Biochemist: The target is a DUF4783 domain-containing protein from the Bacteroidota/Chlorobiota group, possibly just one domain of it. We start from a 64-residue helical minibinder.

Target sequence: MQHGSAVDFVRQVRTYMRVFGLVMLPLVVLTYGEVRAQSSGERVLREIEAAFARGAEQEIMRRAADRIEIALFGANMLYSEAQAQLVLRTFFRDFPPRRFVFEEVSRNGPDWFAAGSYWHADGTEPFRIYVRLQERAGTWALRSIRINQRVRR

Starting binder: MSRFMKYLEIVKNSSFEETKKEIEELVEEAGDERKEFYEQLSEEEIRESPFVLFLLVDEFIEKK

In silico complex, binder last:
Amino acid sequence: MQHGSAVDFVRQVRTYMRVFGLVMLPLVVLTYGEVRAQSSGERVLREIEAAFARGAEQEIMRRAADRIEIALFGANMLYSEAQAQLVLRTFFRDFPPRRFVFEEVSRNGPDWFAAGSYWHADGTEPFRIYVRLQERAGTWALRSIRINQRVRR
Amino acid sequence: MSRFMKYLEIVKNSSFEETKKEIEELVEEAGDERKEFYEQLSEEEIRESPFVLFLLVDEFIEKK
């Protein structure tokens, strides 16, 4: 055991800590912007999740873009806000929700994709619902909804 | 099968003429107000959004 070995170790650790400090400050600034965008996107995603769970088509449409793509069991259409509201209202009438949560979320900068199981009847297979959110100028909007039968595999 | 799924399957799997016939049958069931609305539509308007038209007509059936 020698004193010079302990001193060399402390100097090396201090050097790494200084390098980490200089690198970590820019990383903190970069991640701060991502955290702010991510936190507002998380709130919008939770609002959409709750709206699906309640069958609240007006709450969904509050976050929708003025044109929204809806794919229903393989049929894909671009709808106006009024058309989309009618489609969702009728969907919730015929398939009242029992439970919905987003189970998967893919966050890729300004483009987020989320998927969940939509339970609407006892003993019936759930629907699979996918949504796409897009961020522009600090505002997150719902761009698409896809509703399919869930494939068990 | 729900009415939502019935209308969707018709639109996906039927010719326009078959789809139009099904809409017209629904219009007759929905009553005079819907029939008057439907008769004002051009063929092009019916072709544009037949699924939406099914849902518009259907929404008022229970009000009879």
């Amino acid at each position: 055991m020698q004193h010079g070995s302990a001193v060399d170790f402390v100097r090396q650790v201090r050097t790494y800590m200084r390098v980490f400090g200089l690198v970590m400050l820019p990383l903190v600034v970069l991640t701060y912007g991502e955290v702010r965008a991510q936190s507002s996107g998380e709130r919008v995603l939770r609002e959409i999740e709750a709206a699906f769970a309640r069958g609240a088509e007006q709450e969904i449409m509050r976050r929708a873009a003025d044109r929204i793509e809806i794919a229903l069991f393989g049929a894909n259409m671009l709808y106006s806000e009024a058309q989309a509201q009618l489609v969702l209202r009728t969907f919730f009438r015929d398939f009242p929700p029992r439970r919905f949560v987003f189970e998967e979320v893919s966050r890729n900068g300004p483009d987020w994709f989320a998927a969940g199981s939509y339970w609407h009847a006892d003993g019936t297979e759930p629907f699979r619902i996918y949504v796409r959110l897009q961020e522009r100028a600090g505002t997150w909007a719902l761009r698409s909804i896809r509703i399919n039968q869930r494939v068990r595999r | 099968m729900s009415r939502f799924m019935k209308y969707l399957e018709i639109v996906k799997n039927s010719s326009f003429e078959e789809t139009k016939k099904e809409i017209e049958e629904l219009v007759e069931e929905a009553g005079d107000e819907r029939k008057e609305f439907y008769e004002q539509l051009s063929e092009e308007e019916i072709r544009e959004s037949p699924f939406v038209l099914f849902l518009l007509v259907d929404e008022f059936i229970e009000k009879k």

Where does the binder sit?

Structural biologist: Its first and fourth helices lie against a target helix spanning Q83 to D94, along with strand residues L72, A75, M77 and Y79 and loop residues F73 and F95. The site is largely hydrophobic, with charges at R89, R93 and D94. Every structure here is computed, and every outcome reflects a model's rating of the predicted interface rather than a measurement.

Biochemist: The starting binder is our reference. What happens with F51L/L56I/D58E?

Structural biologist: All are in binder helix 4, where F51 packs against target L72 and V87, L56 meets target L86, and D58 pairs with target R93. Predicted affinity decreases sharply. I56 keeps its contact, but L51 only grazes target L72 and Y79, and E58 has no steady partner. A smaller hydrophobe and a lost salt bridge could both contribute.

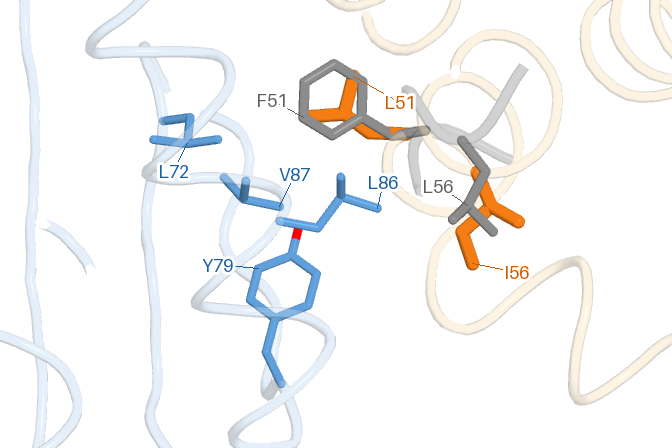
F51L and L56I near target L72, Y79, L86 and V87, with old side chains gray, new ones orange and target residues blue. In every panel, a dashed line is a polar contact in that particular model; some don't hold up in repeat predictions, and the text doesn't count them.

Biochemist: And F4Y/F51L/E59D?

Structural biologist: F4, in binder helix 1, nestles among target L72, V87, T90, F91, D94 and F95. Binder F51 touches target L72 and V87, and binder E59 pairs with target R89. The mutant scores far below the reference. The model cannot place it reliably, so I can only infer that tyrosine's hydroxyl may be costly to bury in such greasy surroundings.

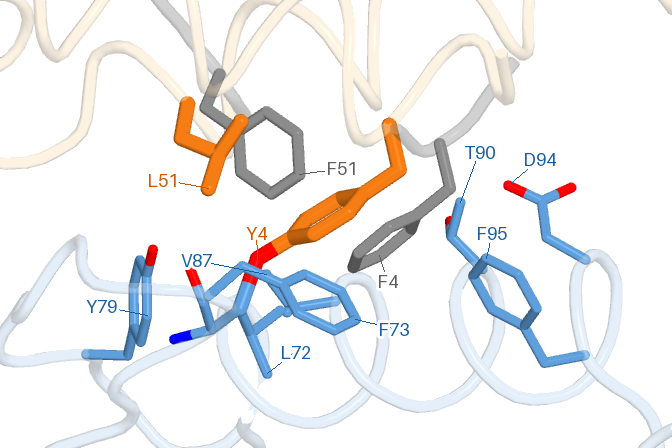
F4Y and F51L with target L72, V87, T90 and F95.

Biochemist: What about F4Y/L55Y/L56F?

Structural biologist: Besides F4, this replaces binder L55, which rests on target L86, V87 and T90, and binder L56, beside target L86. The modelled interface deteriorates badly, leaving no trustworthy pose. Three larger side chains may overcrowd the surface facing the target helix.

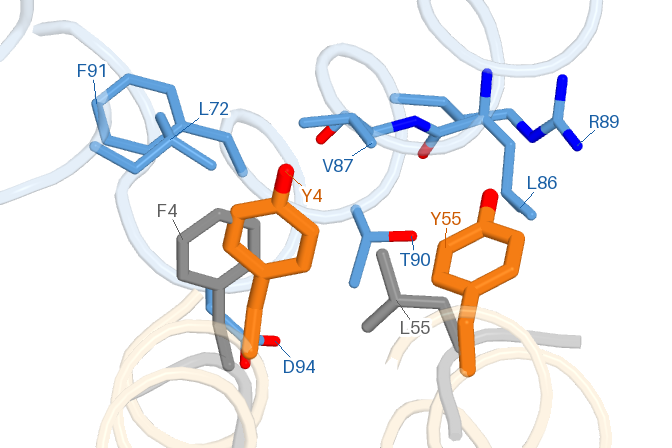
F4Y and L55Y overlaid on the reference pose, near target L86, V87, T90 and F91.

Biochemist: How does R3L/L56R/E59L fare?

Structural biologist: Binder R3 lies near the like-charged target R93 and makes a backbone hydrogen bond to target D94. L56 contacts target L86, and E59 bridges to target R89. Predicted affinity is much lower. L3 hardly reaches target D94, while R56 and L59 both lean on target L86. Losing the hydrogen bond and salt bridge probably outweighs any relief from repulsion.

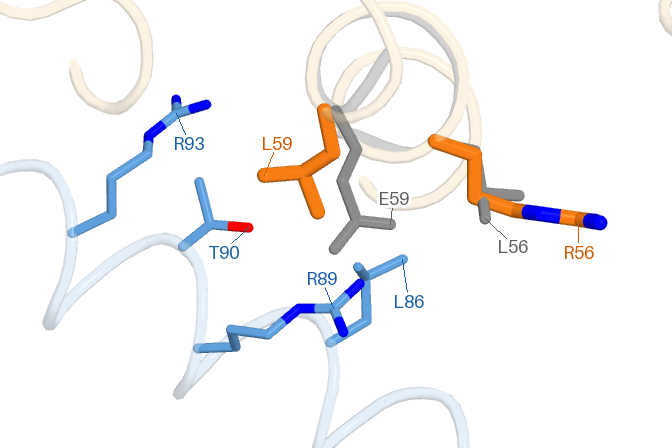
E59L and L56R beside target L86, R89 and R93.

Biochemist: What does M5E/L55I/E59D do?

Structural biologist: Binder M5 covers target F73 and F95, L55 sits on the target helix, and E59 pairs with target R89. There is a large decrease in predicted affinity. The binder shifts: I55 keeps leucine's partners, D59 switches to target R93, and binder E33 takes over target R89. But E5 leaves the aromatic pair and binder F4 loses target L72 and V87. A carboxylate likely makes a poor cover for those rings.

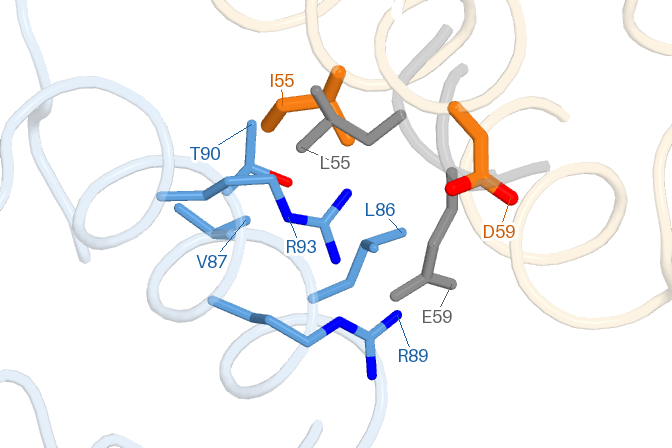
L55I and E59D with target L86, V87, R89, T90 and R93.

Biochemist: And M5E/K12E/V52P?

Structural biologist: Along with M5, this changes binder K12, which hydrogen-bonds to the backbone of target F73 and touches target A75, and binder V52, which lies against target Y79 and Q83. It scores far below the reference, with no dependable placement. Glutamate cannot donate lysine's hydrogen bond, and proline may distort helix 4.

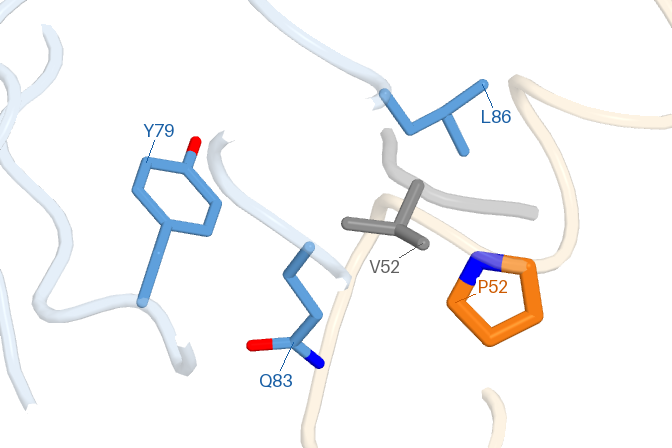
V52P overlaid on the reference pose, near target Y79, Q83 and L86.

Biochemist: What about E9K/S49N/P50A?

Structural biologist: Binder E9 and P50 have no steady target partners, and binder S49 just brushes target Q83. Predicted affinity increases greatly, and this mutant becomes the reference. N49 now hydrogen-bonds to target Q83, plausibly because its amide reaches farther than serine's hydroxyl. K9 and A50 make no steady contact but might affect charge or helix stability, so the credit cannot be assigned to one change.

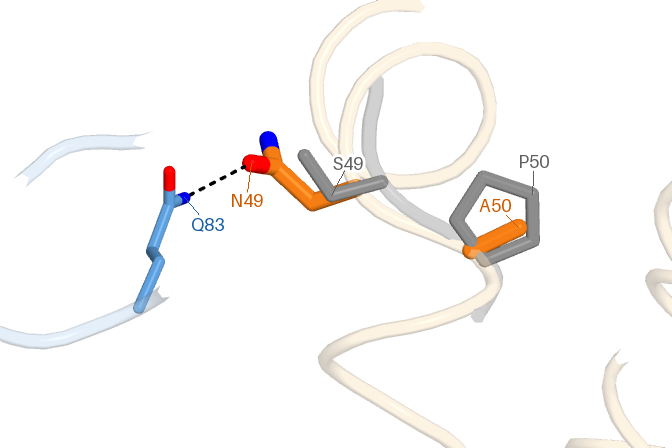
S49N and P50A beside target Q83.

Biochemist: On that background, how does F51M/L55T/D58E do?

Structural biologist: In this reference, binder F51 touches target L72, M77 and V87, L55 lies on target L86, V87 and T90, and D58 pairs with target R93. The modelled interface deteriorates severely, and the pose is uncertain. Giving up a ring and replacing leucine with small, polar threonine probably weakens the hydrophobic packing.

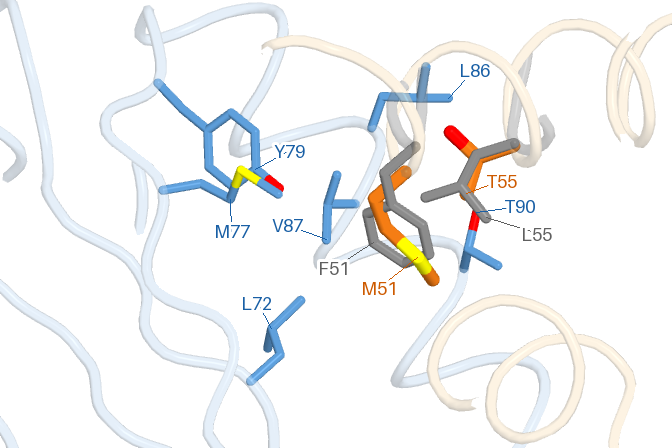
L55T and F51M among target L72, M77, L86, V87 and T90.

Biochemist: And V52A/L55F/E62D?

Structural biologist: Binder V52 meets target Y79 and Q83, L55 faces the target helix, and E62 forms a salt bridge with target R93 in this reference. Predicted affinity is far lower. No reliable pose emerges, but alanine could leave a gap, phenylalanine could crowd its neighbors, and aspartate could fall short of the arginine.

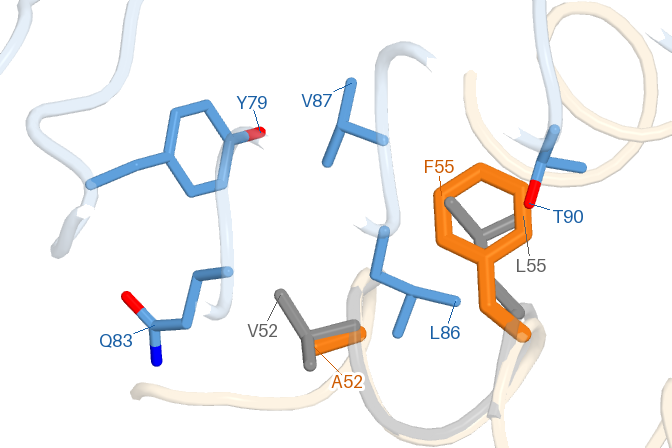
L55F and V52A overlaid on the reference pose, with target Y79, Q83, L86 and V87.

Biochemist: What comes of L53F/L55M/E59Y?

Structural biologist: Binder L53 has no lasting target contact, whereas L55 packs against target L86, V87 and T90, and E59 pairs with target R89. This scores well below the reference and cannot be positioned with confidence. Tyrosine removes the charge that complements the arginine, and flexible methionine may fit less snugly than leucine.

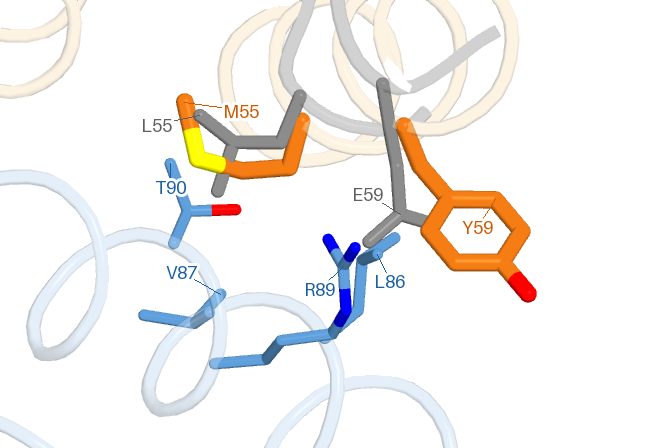
L55M and E59Y near target L86, V87, R89 and T90.

Biochemist: How about Q40P/L55I/L56F?

Structural biologist: Q40, in binder helix 3, has no steady target partner, while L55 and L56 share target L86. Predicted affinity decreases steeply, and the binder's placement is unresolved. Proline could disrupt the binder's own fold. Isoleucine kept the position 55 contacts in an earlier mutant, so I cannot single it out.

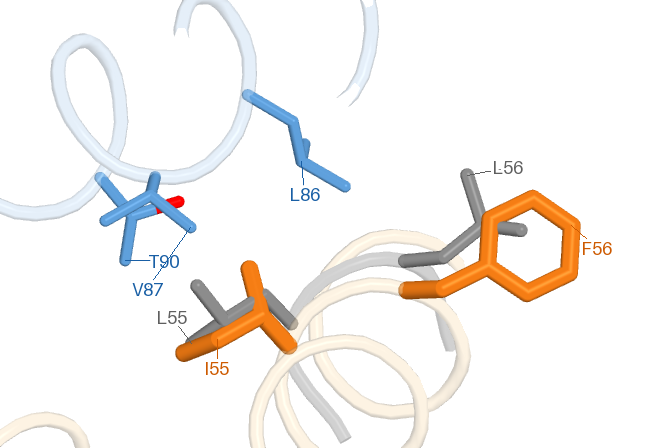
L55I and L56F with target L86, V87 and T90.

Biochemist: What happens with R3Y/N49H/L56W?

Structural biologist: Binder R3 bonds through the backbone to target D94, N49 hydrogen-bonds to target Q83, and L56 rests on target L86. The modelled interface deteriorates markedly. Yet Y3 and H49 preserve both hydrogen bonds, and W56 still skims target L86. The contacts don't explain so large a drop.

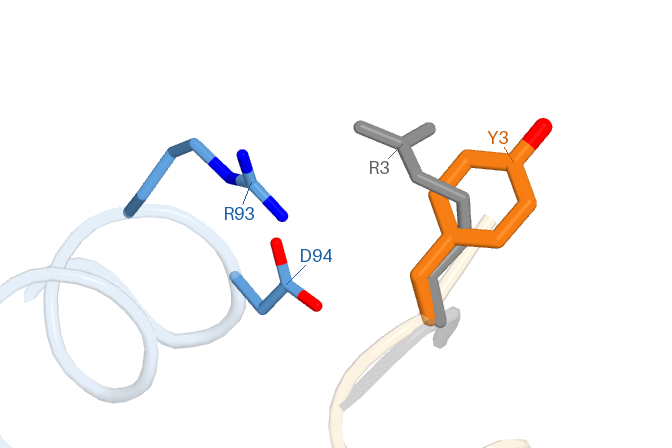
R3Y beside target R93 and D94.

Biochemist: And V11A/E59K/E62Y?

Structural biologist: Binder V11 grazes target M77, while E59 and E62 pair with target R89 and R93, respectively. Predicted affinity is lower. The pose shifts, A11 and Y62 have no steady partners, and K59 hydrogen-bonds to target Q12 while sitting near target R89. Trading salt bridges for a like-charge neighbor is the likely cost.

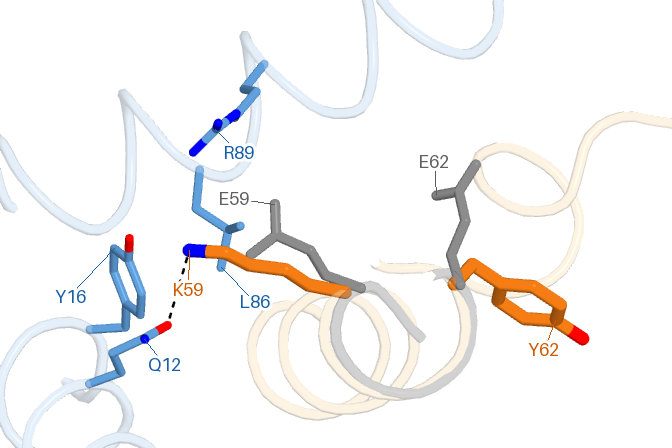
E59K and E62Y near target Q12, Y16, L86 and R89, with the reference binder overlaid on the mutant's pose.

Biochemist: What does N49M/V52G/L55M give?

Structural biologist: Binder N49 and V52 both engage target Q83, V52 also touches target Y79, and L55 lies along the target helix. The mutant scores far below the reference, without a credible pose. Methionine lacks asparagine's hydrogen-bonding amide, and glycine removes packing and may loosen helix 4.

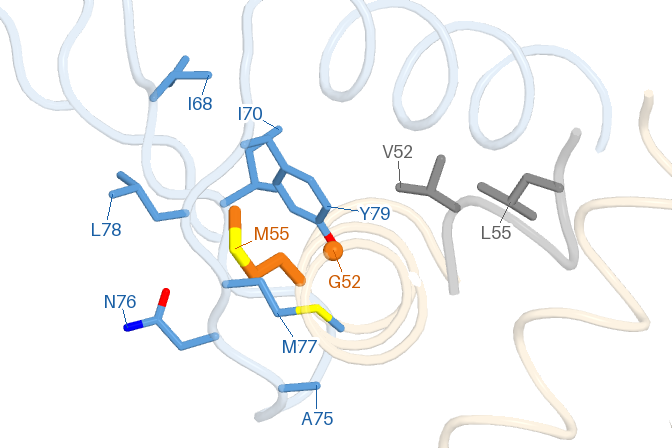
L55M and V52G overlaid on the reference pose, with target A75, M77, L78 and Y79.

Biochemist: And K12M/L56M/K64Q?

Structural biologist: Binder K12 hydrogen-bonds to the target F73 backbone, L56 contacts target L86, and the terminal K64 has no steady partner. The modelled interface improves, making this the reference. M12 gives up the hydrogen bond and packs against target A75, M56 only brushes target L86, and Q64 stays free. An uncharged, greasy side chain may suit the surface around target A75, though the changes are not tested separately.

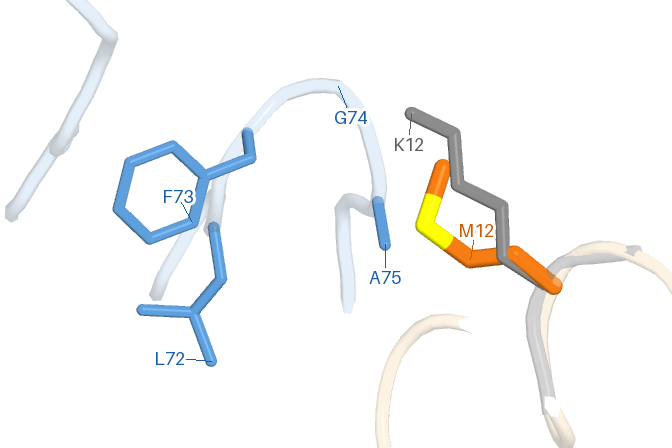
K12M beside target L72, F73, G74 and A75.

Biochemist: How does R3H/F4M/V52Y compare?

Structural biologist: Binder R3 and F4 both make backbone hydrogen bonds to target D94, F4 fills the hydrophobic pocket, and V52 meets target Y79 and Q83. Predicted affinity is much lower. H3 scarcely contacts target D94, and M4 keeps target L72, T90 and F91 but loses V87 and F95. Y52 adds target L86, yet binder N49 loses target Q83 and binder F51 loses target V87. Methionine seems to underfill the pocket, while tyrosine may displace its neighbors.

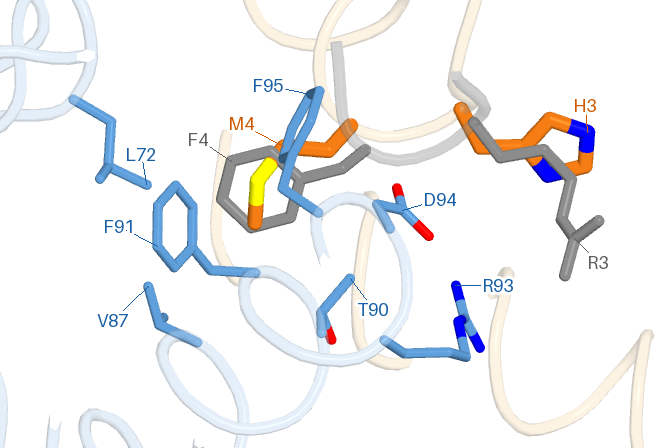
F4M and R3H with target L72, V87, F91, D94 and F95.

Biochemist: Which design comes out best overall?

Structural biologist: The one combining E9K/S49N/P50A with K12M/L56M/K64Q. Its predicted affinity is far higher than the starting binder's, and its interface is modelled with confidence.

Final binder: MSRFMKYLKIVMNSSFEETKKEIEELVEEAGDERKEFYEQLSEEEIRENAFVLFLMVDEFIEKQ

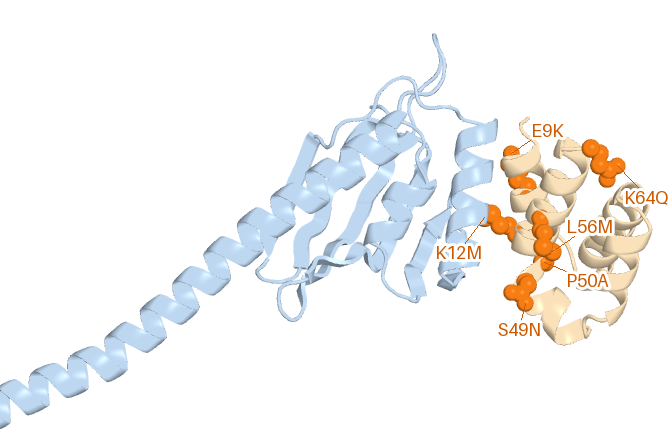
The final complex, with the target pale blue, the binder pale orange and side chains that differ from the start as orange spheres.

Biochemist: So what does this target want from a binder?

Structural biologist: The predictions favor a closely fitted hydrophobic center. Binder F4 fills the pocket by target L72, V87, F91 and F95, with F51 alongside, and binder M5 and L8 cover target F73. Binder L55 lies on target L86, V87 and T90, and compact V52 fits against target Y79 and Q83.

Around the edge, they favor binder asparagine 49 facing target Q83, methionine 12 by target A75, and acidic residues at binder positions 58, 59 and 62 facing target R89 and R93. Binder position 56 tolerates methionine.

They argue against resizing binder positions 4, 51, 52 and 55, putting charge at position 5, removing the acids opposite the target's arginines, or introducing proline or glycine into the helices. Since every mutant combines several changes, each of these preferences remains an inference.